The starting design is a nanobody that lies against its target, a TfoX/Sxy family protein from Rhodospirillales, using both its CDR loops and its framework. All structures and binding changes described here are a model's predictions, and none has been observed in an experiment.

Target: MARDKTSPLFPGVGPVTEQRLIAVGIGDLAALRKLGAAKAYQRLKFRYDKAVTLNALYGLEAVLLGCHWQAIPSARKDALKKAVRDSERDQGR

Starting nanobody, numbered sequentially along the chain: QVQLVESGGGLVQAGGSLRLSCAASGFTVSKNIMAWYRQAPGKEREWVAAIDSGGGGTKYADSVKGRFTISRDNAKNTVYLQMNSLKPEDTAVYYCYVHFSGSYWGQGTQVTVSA

The predicted pose of the binder on its target:
Amino acid sequence: MARDKTSPLFPGVGPVTEQRLIAVGIGDLAALRKLGAAKAYQRLKFRYDKAVTLNALYGLEAVLLGCHWQAIPSARKDALKKAVRDSERDQGR
Amino acid sequence: QVQLVESGGGLVQAGGSLRLSCAASGFTVSKNIMAWYRQAPGKEREWVAAIDSGGGGTKYADSVKGRFTISRDNAKNTVYLQMNSLKPEDTAVYYCYVHFSGSYWGQGTQVTVSA
């Protein structure tokens, strides 16, 4: 049997977010995992600005962890926000 | 009914060129992000290039930047992948992809680059 034509490239990711990930050069889950949620979020935020919020950051992390975003521990959310702040400070100096 | 049909693959010598076509039906190419993926023997499928909807931009995997160009012809509802300076490492089945109310893949077209 040929490859399943209905298999998602990003299990657990909705269609809008999938399209945006591909548009910013993150073409599959393996690429997303290597880059990490914080850096992926930064690419999305840079391209789509106000359409991308911290919920997208948590959603990407939830996909990588295999859980619902509301199940991400508060300490993990804080670490993600810190990683984003640190990267933005470095880019902005 | 969404369909994607790839064509243009074949055997080519290293350094050569091929143009792949992806004829789409059941949706409008210019209103959707379209992408090319490839799968080499013994490897996982990997992203190659994407073209954004409307007047958006293009993106490429690092391994093909400067050699491959994705484009589209809205009148023919077709996406292209121009592949120049081909290397044996580009040998793979190439697939066209869209997410339009579901994930759709073409059946693929074989590209073989001989040393």

The binder's Ile33, Tyr97 and His99 meet the target helix carrying Glu18, Gln19, Ile22 and Ala23. Framework residues Tyr37, Trp47 and Trp105 rest on neighboring target loops, and the binder's Asp52 forms a salt bridge with the target's Arg47. This design is the current lead as we begin.

## Round 1

What happens with proline in place of Asp52 in CDR2 and lysine in place of Tyr97 in CDR3?

Result: The variant scores far below the start, with no reliable pose. Proline cannot keep the salt bridge to the target's Arg47, and lysine lacks the ring that lay against its Leu9 and Ile22. Either loss could be responsible.

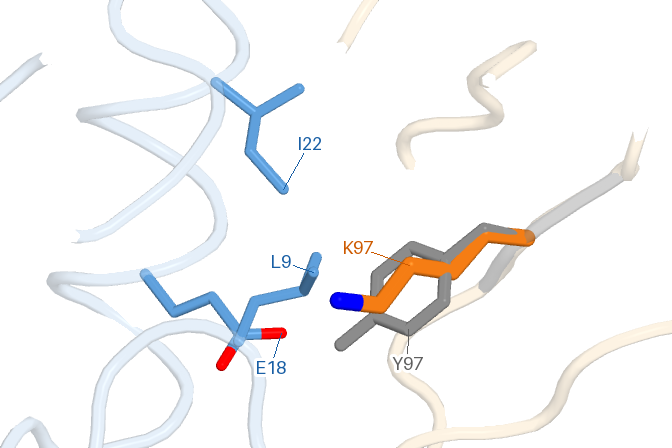
Lysine in place of Tyr97, overlaid on the earlier pose near Leu9, Glu18 and Ile22 (old side chain gray, new orange, target blue). Each close-up shows one of several predicted models, with close polar atoms joined by dashes; the text goes by what most predictions agree on, which may be fewer bonds.

## Round 2

How about asparagine in place of Tyr97 and tyrosine in place of His99, both in CDR3?

Result: The calculation strongly disfavors the pair and finds no convincing placement. Both original residues hydrogen-bonded to the target's Glu18, so disturbing them together may remove an anchor.

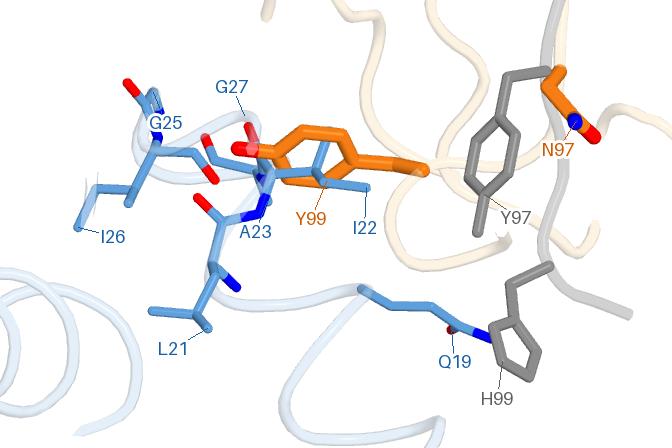
Asn97 and Tyr99 overlaid on the earlier pose, near the target's Gln19, Ile22 and Ala23.

## Round 3

What does tryptophan in place of Gly57, in CDR2, do?

Result: It is predicted to diminish binding sharply, and the pose becomes uncertain. Glycine had no steady contact to lose, so the contacts offer no explanation.

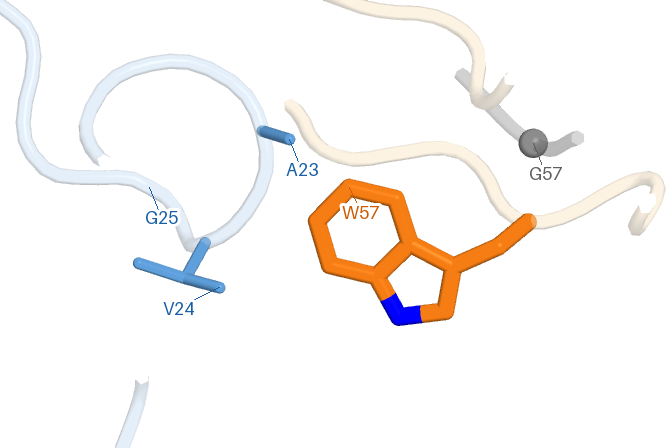
Tryptophan in place of Gly57, near the target's Ala23, Val24 and Gly25.

## Round 4

Does valine in place of Ile33, in CDR1, matter?

Result: It is predicted to stabilize the complex greatly and becomes the current lead. Valine keeps isoleucine's packing on the target's Gln19 and Ala23, adds Ile22, and hydrogen-bonds to Gln19 through its own backbone. The binder's Asn32 and Asp52 gain hydrogen bonds to the target's Gln19 and Tyr48, respectively. Being one carbon smaller probably lets the loop settle closer to the helix.

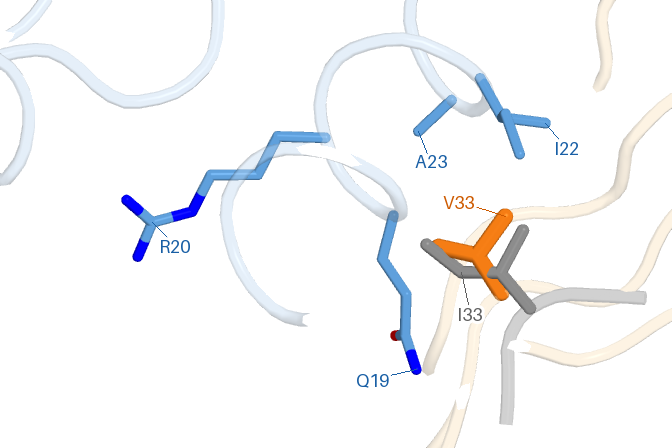
Valine in place of Ile33, beside the target's Gln19, Ile22 and Ala23.

## Round 5

With Val33 present, what about tryptophan in place of both Gly57 and CDR3's Ser103?

Result: The pair scores above the current lead and is carried forward. Trp57 hydrogen-bonds to the target's Ala23 backbone and lies against Phe46 and Arg47. Trp103 rests on the target's Pro8, which serine only grazed. The credit cannot be divided here, but the contrast with round 3 suggests that Trp57's effect depends on the rest of the binder.

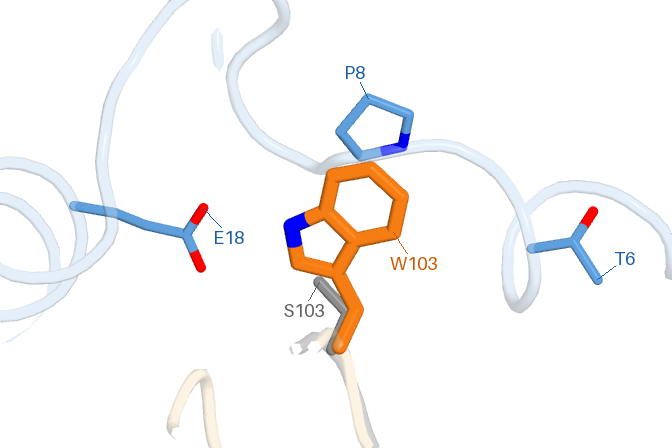
Tryptophan in place of Ser103, near the target's Thr6, Pro8 and Glu18.

## Round 6

Now histidine in place of Ser53 and asparagine in place of Lys59, both in CDR2?

Result: The variant scores level with the current lead, which stays. Position 53 remains without a steady contact. Asn59 keeps lysine's contact with the target's Val24, adds Gly25 and hydrogen-bonds to the Ala23 backbone. However, the pose shifts and packing on the target's Lys5 is lost, perhaps canceling the gains.

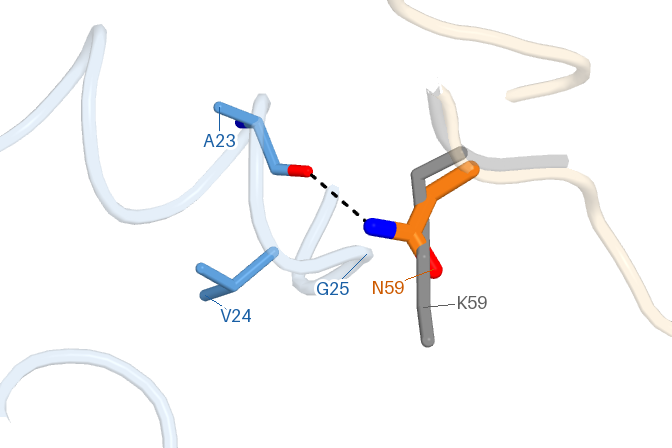
Asparagine in place of Lys59, beside the target's Ala23, Val24 and Gly25.

## Round 7

How does isoleucine in place of Trp57 fare?

Result: The calculation disfavors it. Isoleucine still touches the target's Arg47 but loses Phe46 and, having no side-chain donor, the hydrogen bond to Ala23.

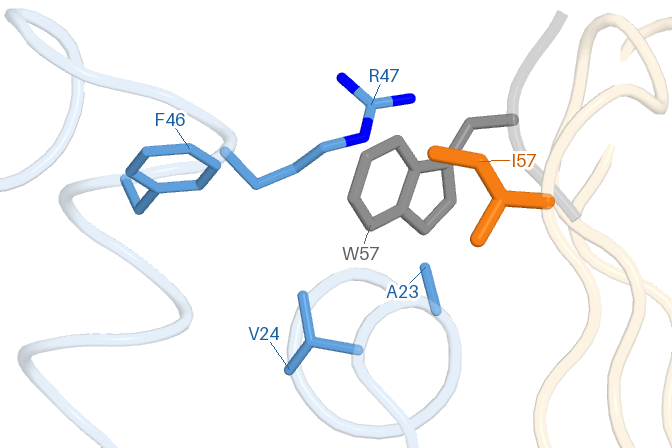
Isoleucine in place of Trp57, near the target's Ala23, Phe46 and Arg47.

## Round 8

What follows from alanine in place of Asp52 and serine in place of His99?

Result: Together they are predicted to destabilize the complex. Alanine gives up the salt bridge to the target's Arg47 and the hydrogen bond to Tyr48. Serine hydrogen-bonds to the target's Pro15 backbone instead of Glu18, and the pose shifts. Either edit may carry the cost.

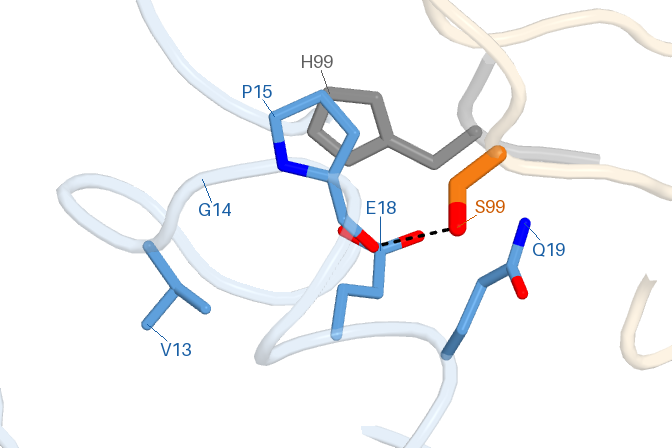
Serine in place of His99, beside the target's Pro15, Glu18 and Gln19.

## Round 9

And leucine in place of Ala35, in CDR1, with tyrosine in place of Asp52?

Result: This scores far below the current lead, without a trustworthy pose. Ala35 only brushed the target's Ile22, while Asp52 paired with its Arg47. Crowding or the lost charge could be to blame.

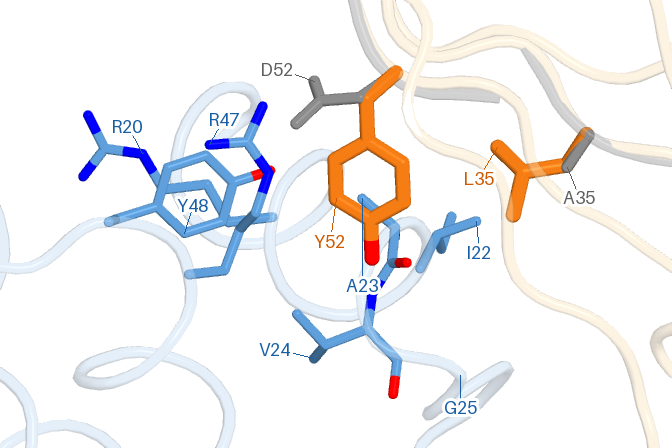
Leu35 and Tyr52 overlaid on the earlier pose, near the target's Ile22, Arg47 and Tyr48.

## Round 10

What about serine in place of Trp57?

Result: Predicted binding is essentially unchanged, and Trp57 stays. Serine hardly reaches the target's Arg47 and loses Ala23 and Phe46. Tryptophan's contacts thus seem dispensable, and their loss alone cannot explain round 7. Isoleucine's branched shape may suit this loop poorly.

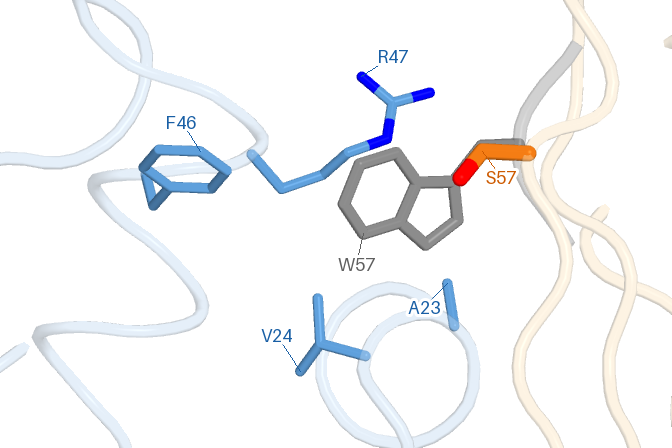
Serine in place of Trp57, near the target's Ala23, Phe46 and Arg47.

## Round 11

What does leucine in place of His99 bring?

Result: It is predicted to diminish binding greatly. Leucine still lies against the target's Pro15 and Glu18 but cannot hydrogen-bond to the carboxylate. The bonds from the binder's Asn32 and Val33 to the target's Gln19 also vanish. A polar partner for Glu18 appears to matter here.

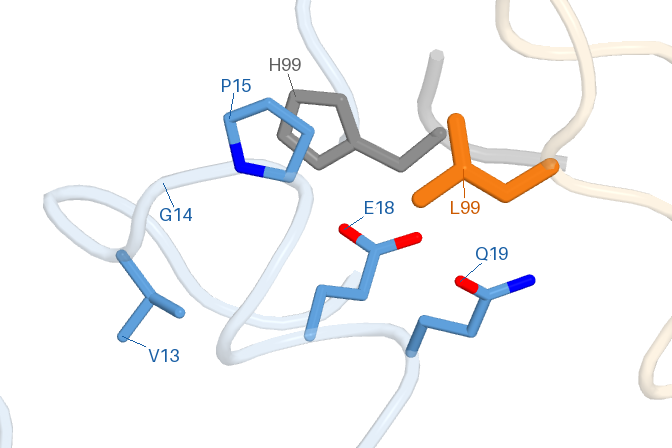
Leucine in place of His99, beside the target's Pro15, Glu18 and Gln19.

## Round 12

How does tyrosine in place of Ala50, in CDR2, turn out?

Result: The calculation heavily disfavors it and cannot place the binder with confidence. Alanine's methyl sat against the target's Ile22, probably leaving no room for a ring.

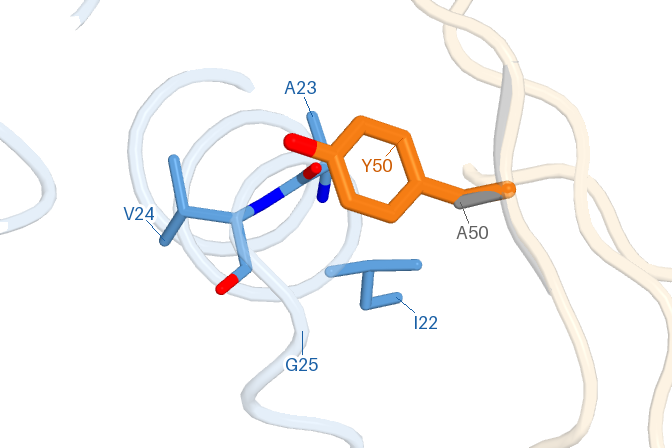
Tyrosine in place of Ala50, overlaid on the earlier pose near the target's Ile22 and Ala23.

## Round 13

Suppose we return to serine in place of Trp103?

Result: It scores on a par with the current lead, so Trp103 remains. Packing on the target's Pro8 disappears, while the binder's Trp47 gains a hydrogen bond to the target's Ile22 backbone. Either tryptophan from round 5 can apparently be spared when the other is present.

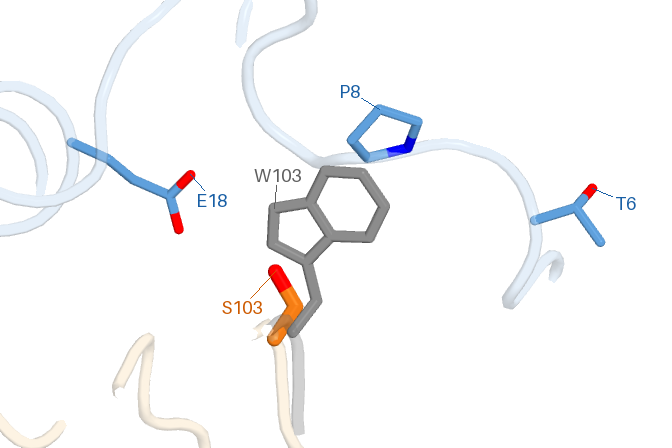
Serine in place of Trp103, near the target's Thr6, Pro8 and Glu18.

## Round 14

What is the effect of methionine in place of Tyr97?

Result: A large destabilization of the complex is predicted. Methionine keeps the target's Ile22 but loses Leu9 and the hydrogen bond to Glu18, and CDR1's bonds to Gln19 go too. Tyrosine likely suits this spot by offering a ring to the nonpolar residues and a hydroxyl to the acid.

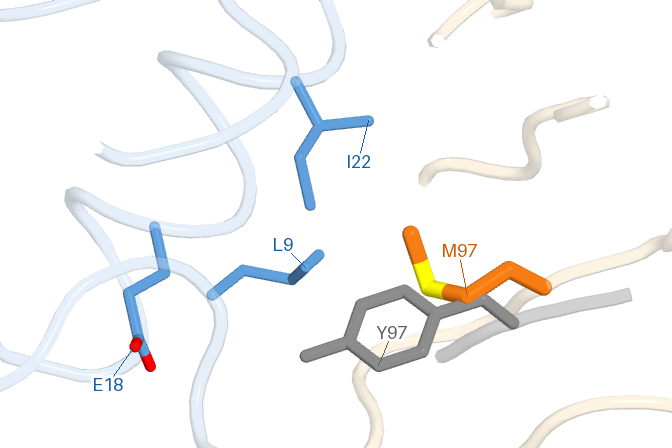
Methionine in place of Tyr97, near the target's Leu9, Glu18 and Ile22.

## Round 15

Next, isoleucine in place of Val33 and tyrosine in place of Trp57?

Result: The pair scores below the current lead. Ile33 loses the target's Ile22, CDR1's hydrogen bonds to Gln19 break, and Tyr57 retains only the target's Arg47. Round 4 points toward isoleucine as a cause, though tyrosine may contribute.

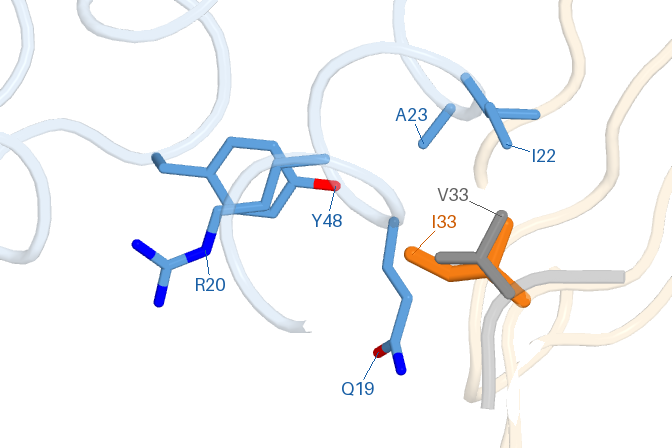
Isoleucine in place of Val33, near the target's Gln19, Ile22 and Ala23.

## Round 16

What about asparagine in place of Ala50?

Result: It is strongly disfavored by the calculation, with no dependable pose. Asparagine is larger and more polar than the methyl that met the target's Ile22. Taken with round 12, this suggests a tight, nonpolar space.

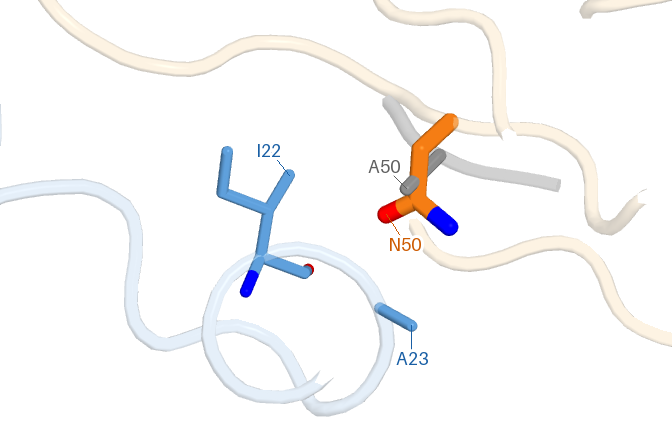
Asparagine in place of Ala50, near the target's Ile22 and Ala23.

## Round 17

How does arginine in place of His99 compare?

Result: It is predicted to boost binding and becomes the current lead. Histidine's hydrogen bond to the target's Glu18 gives way to a salt bridge, while the Pro15 and Gln19 contacts persist. Arginine also reaches the target's Ser7 and hydrogen-bonds to its Lys5 backbone, and the binder's Trp103 picks up the target's Thr6 and Ser7. Charge and length probably both help.

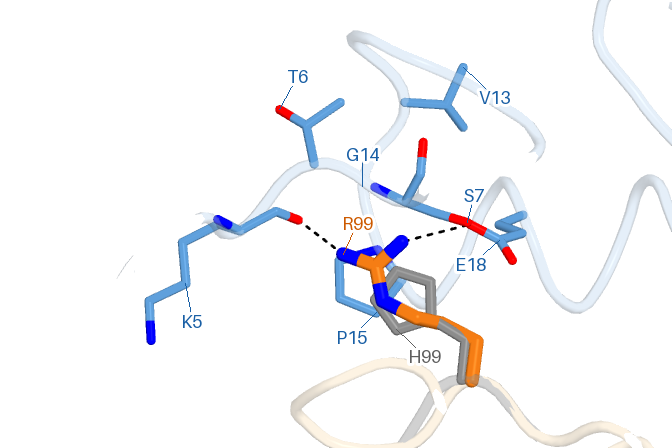
Arginine in place of His99, near the target's Lys5, Ser7, Pro15 and Glu18.

## Round 18

What happens with tryptophan in place of Lys59?

Result: It scores below the current lead and is dropped. Tryptophan keeps the target's Val24, adds Ala23 and Arg43, and hydrogen-bonds to the Ala23 backbone. Yet the binder's Trp103 loses the target's Thr6 and Ser7, so the local gain may come at a cost elsewhere.

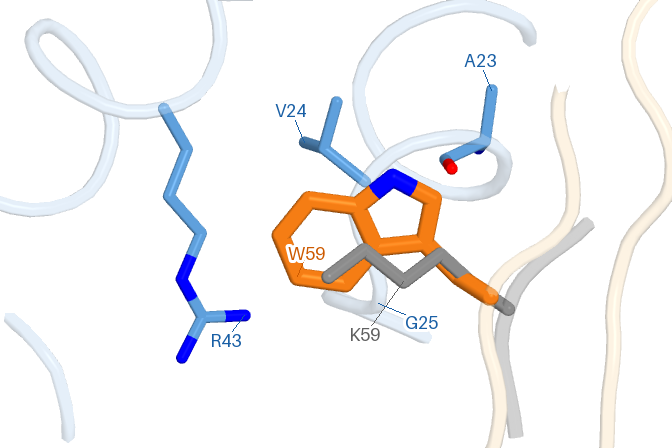
Tryptophan in place of Lys59, near the target's Ala23, Val24 and Arg43.

## What the target wants

The best design comes from round 17 and carries Val33, Trp57, Arg99 and Trp103. It scores far above the start, with a confidently modelled interface.

Final nanobody: QVQLVESGGGLVQAGGSLRLSCAASGFTVSKNVMAWYRQAPGKEREWVAAIDSGGGWTKYADSVKGRFTISRDNAKNTVYLQMNSLKPEDTAVYYCYVRFSGWYWGQGTQVTVSA

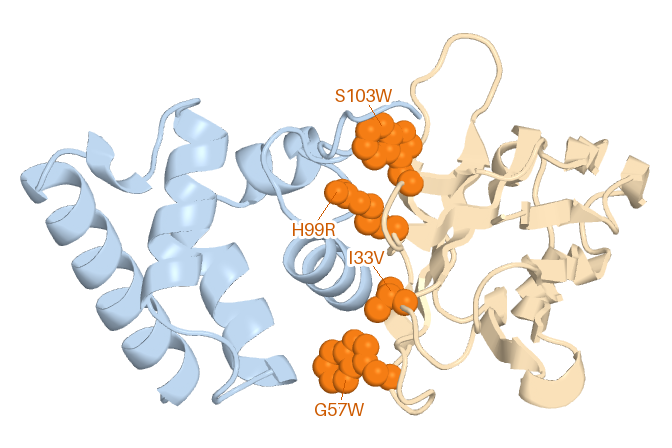
The final complex, target pale blue and binder pale orange, with side chains that differ from the start as orange spheres.

The predictions favor a close fit along the target helix from Pro15 to Ala23. On the binder, that means compact valine at 33, with CDR1 hydrogen-bonding to the target's Gln19, and small alanine at 50 against its Ile22. The target's Glu18 is best served by two partners, tyrosine at 97 and long, positive arginine at 99.

Asp52 seems worth keeping opposite the target's Arg47, although it was only ever replaced alongside another edit. Tyr37, Trp47 and Trp105 supply framework packing that went untested. The tryptophans at 57 and 103 are favored as a pair, but either could singly be serine at little predicted cost.

The calculation argues against larger residues at 33 and 50, nonpolar replacements that abandon Glu18 at 97 or 99, isoleucine at 57 and tryptophan at 59. Extra contacts at one position do not guarantee better predicted binding.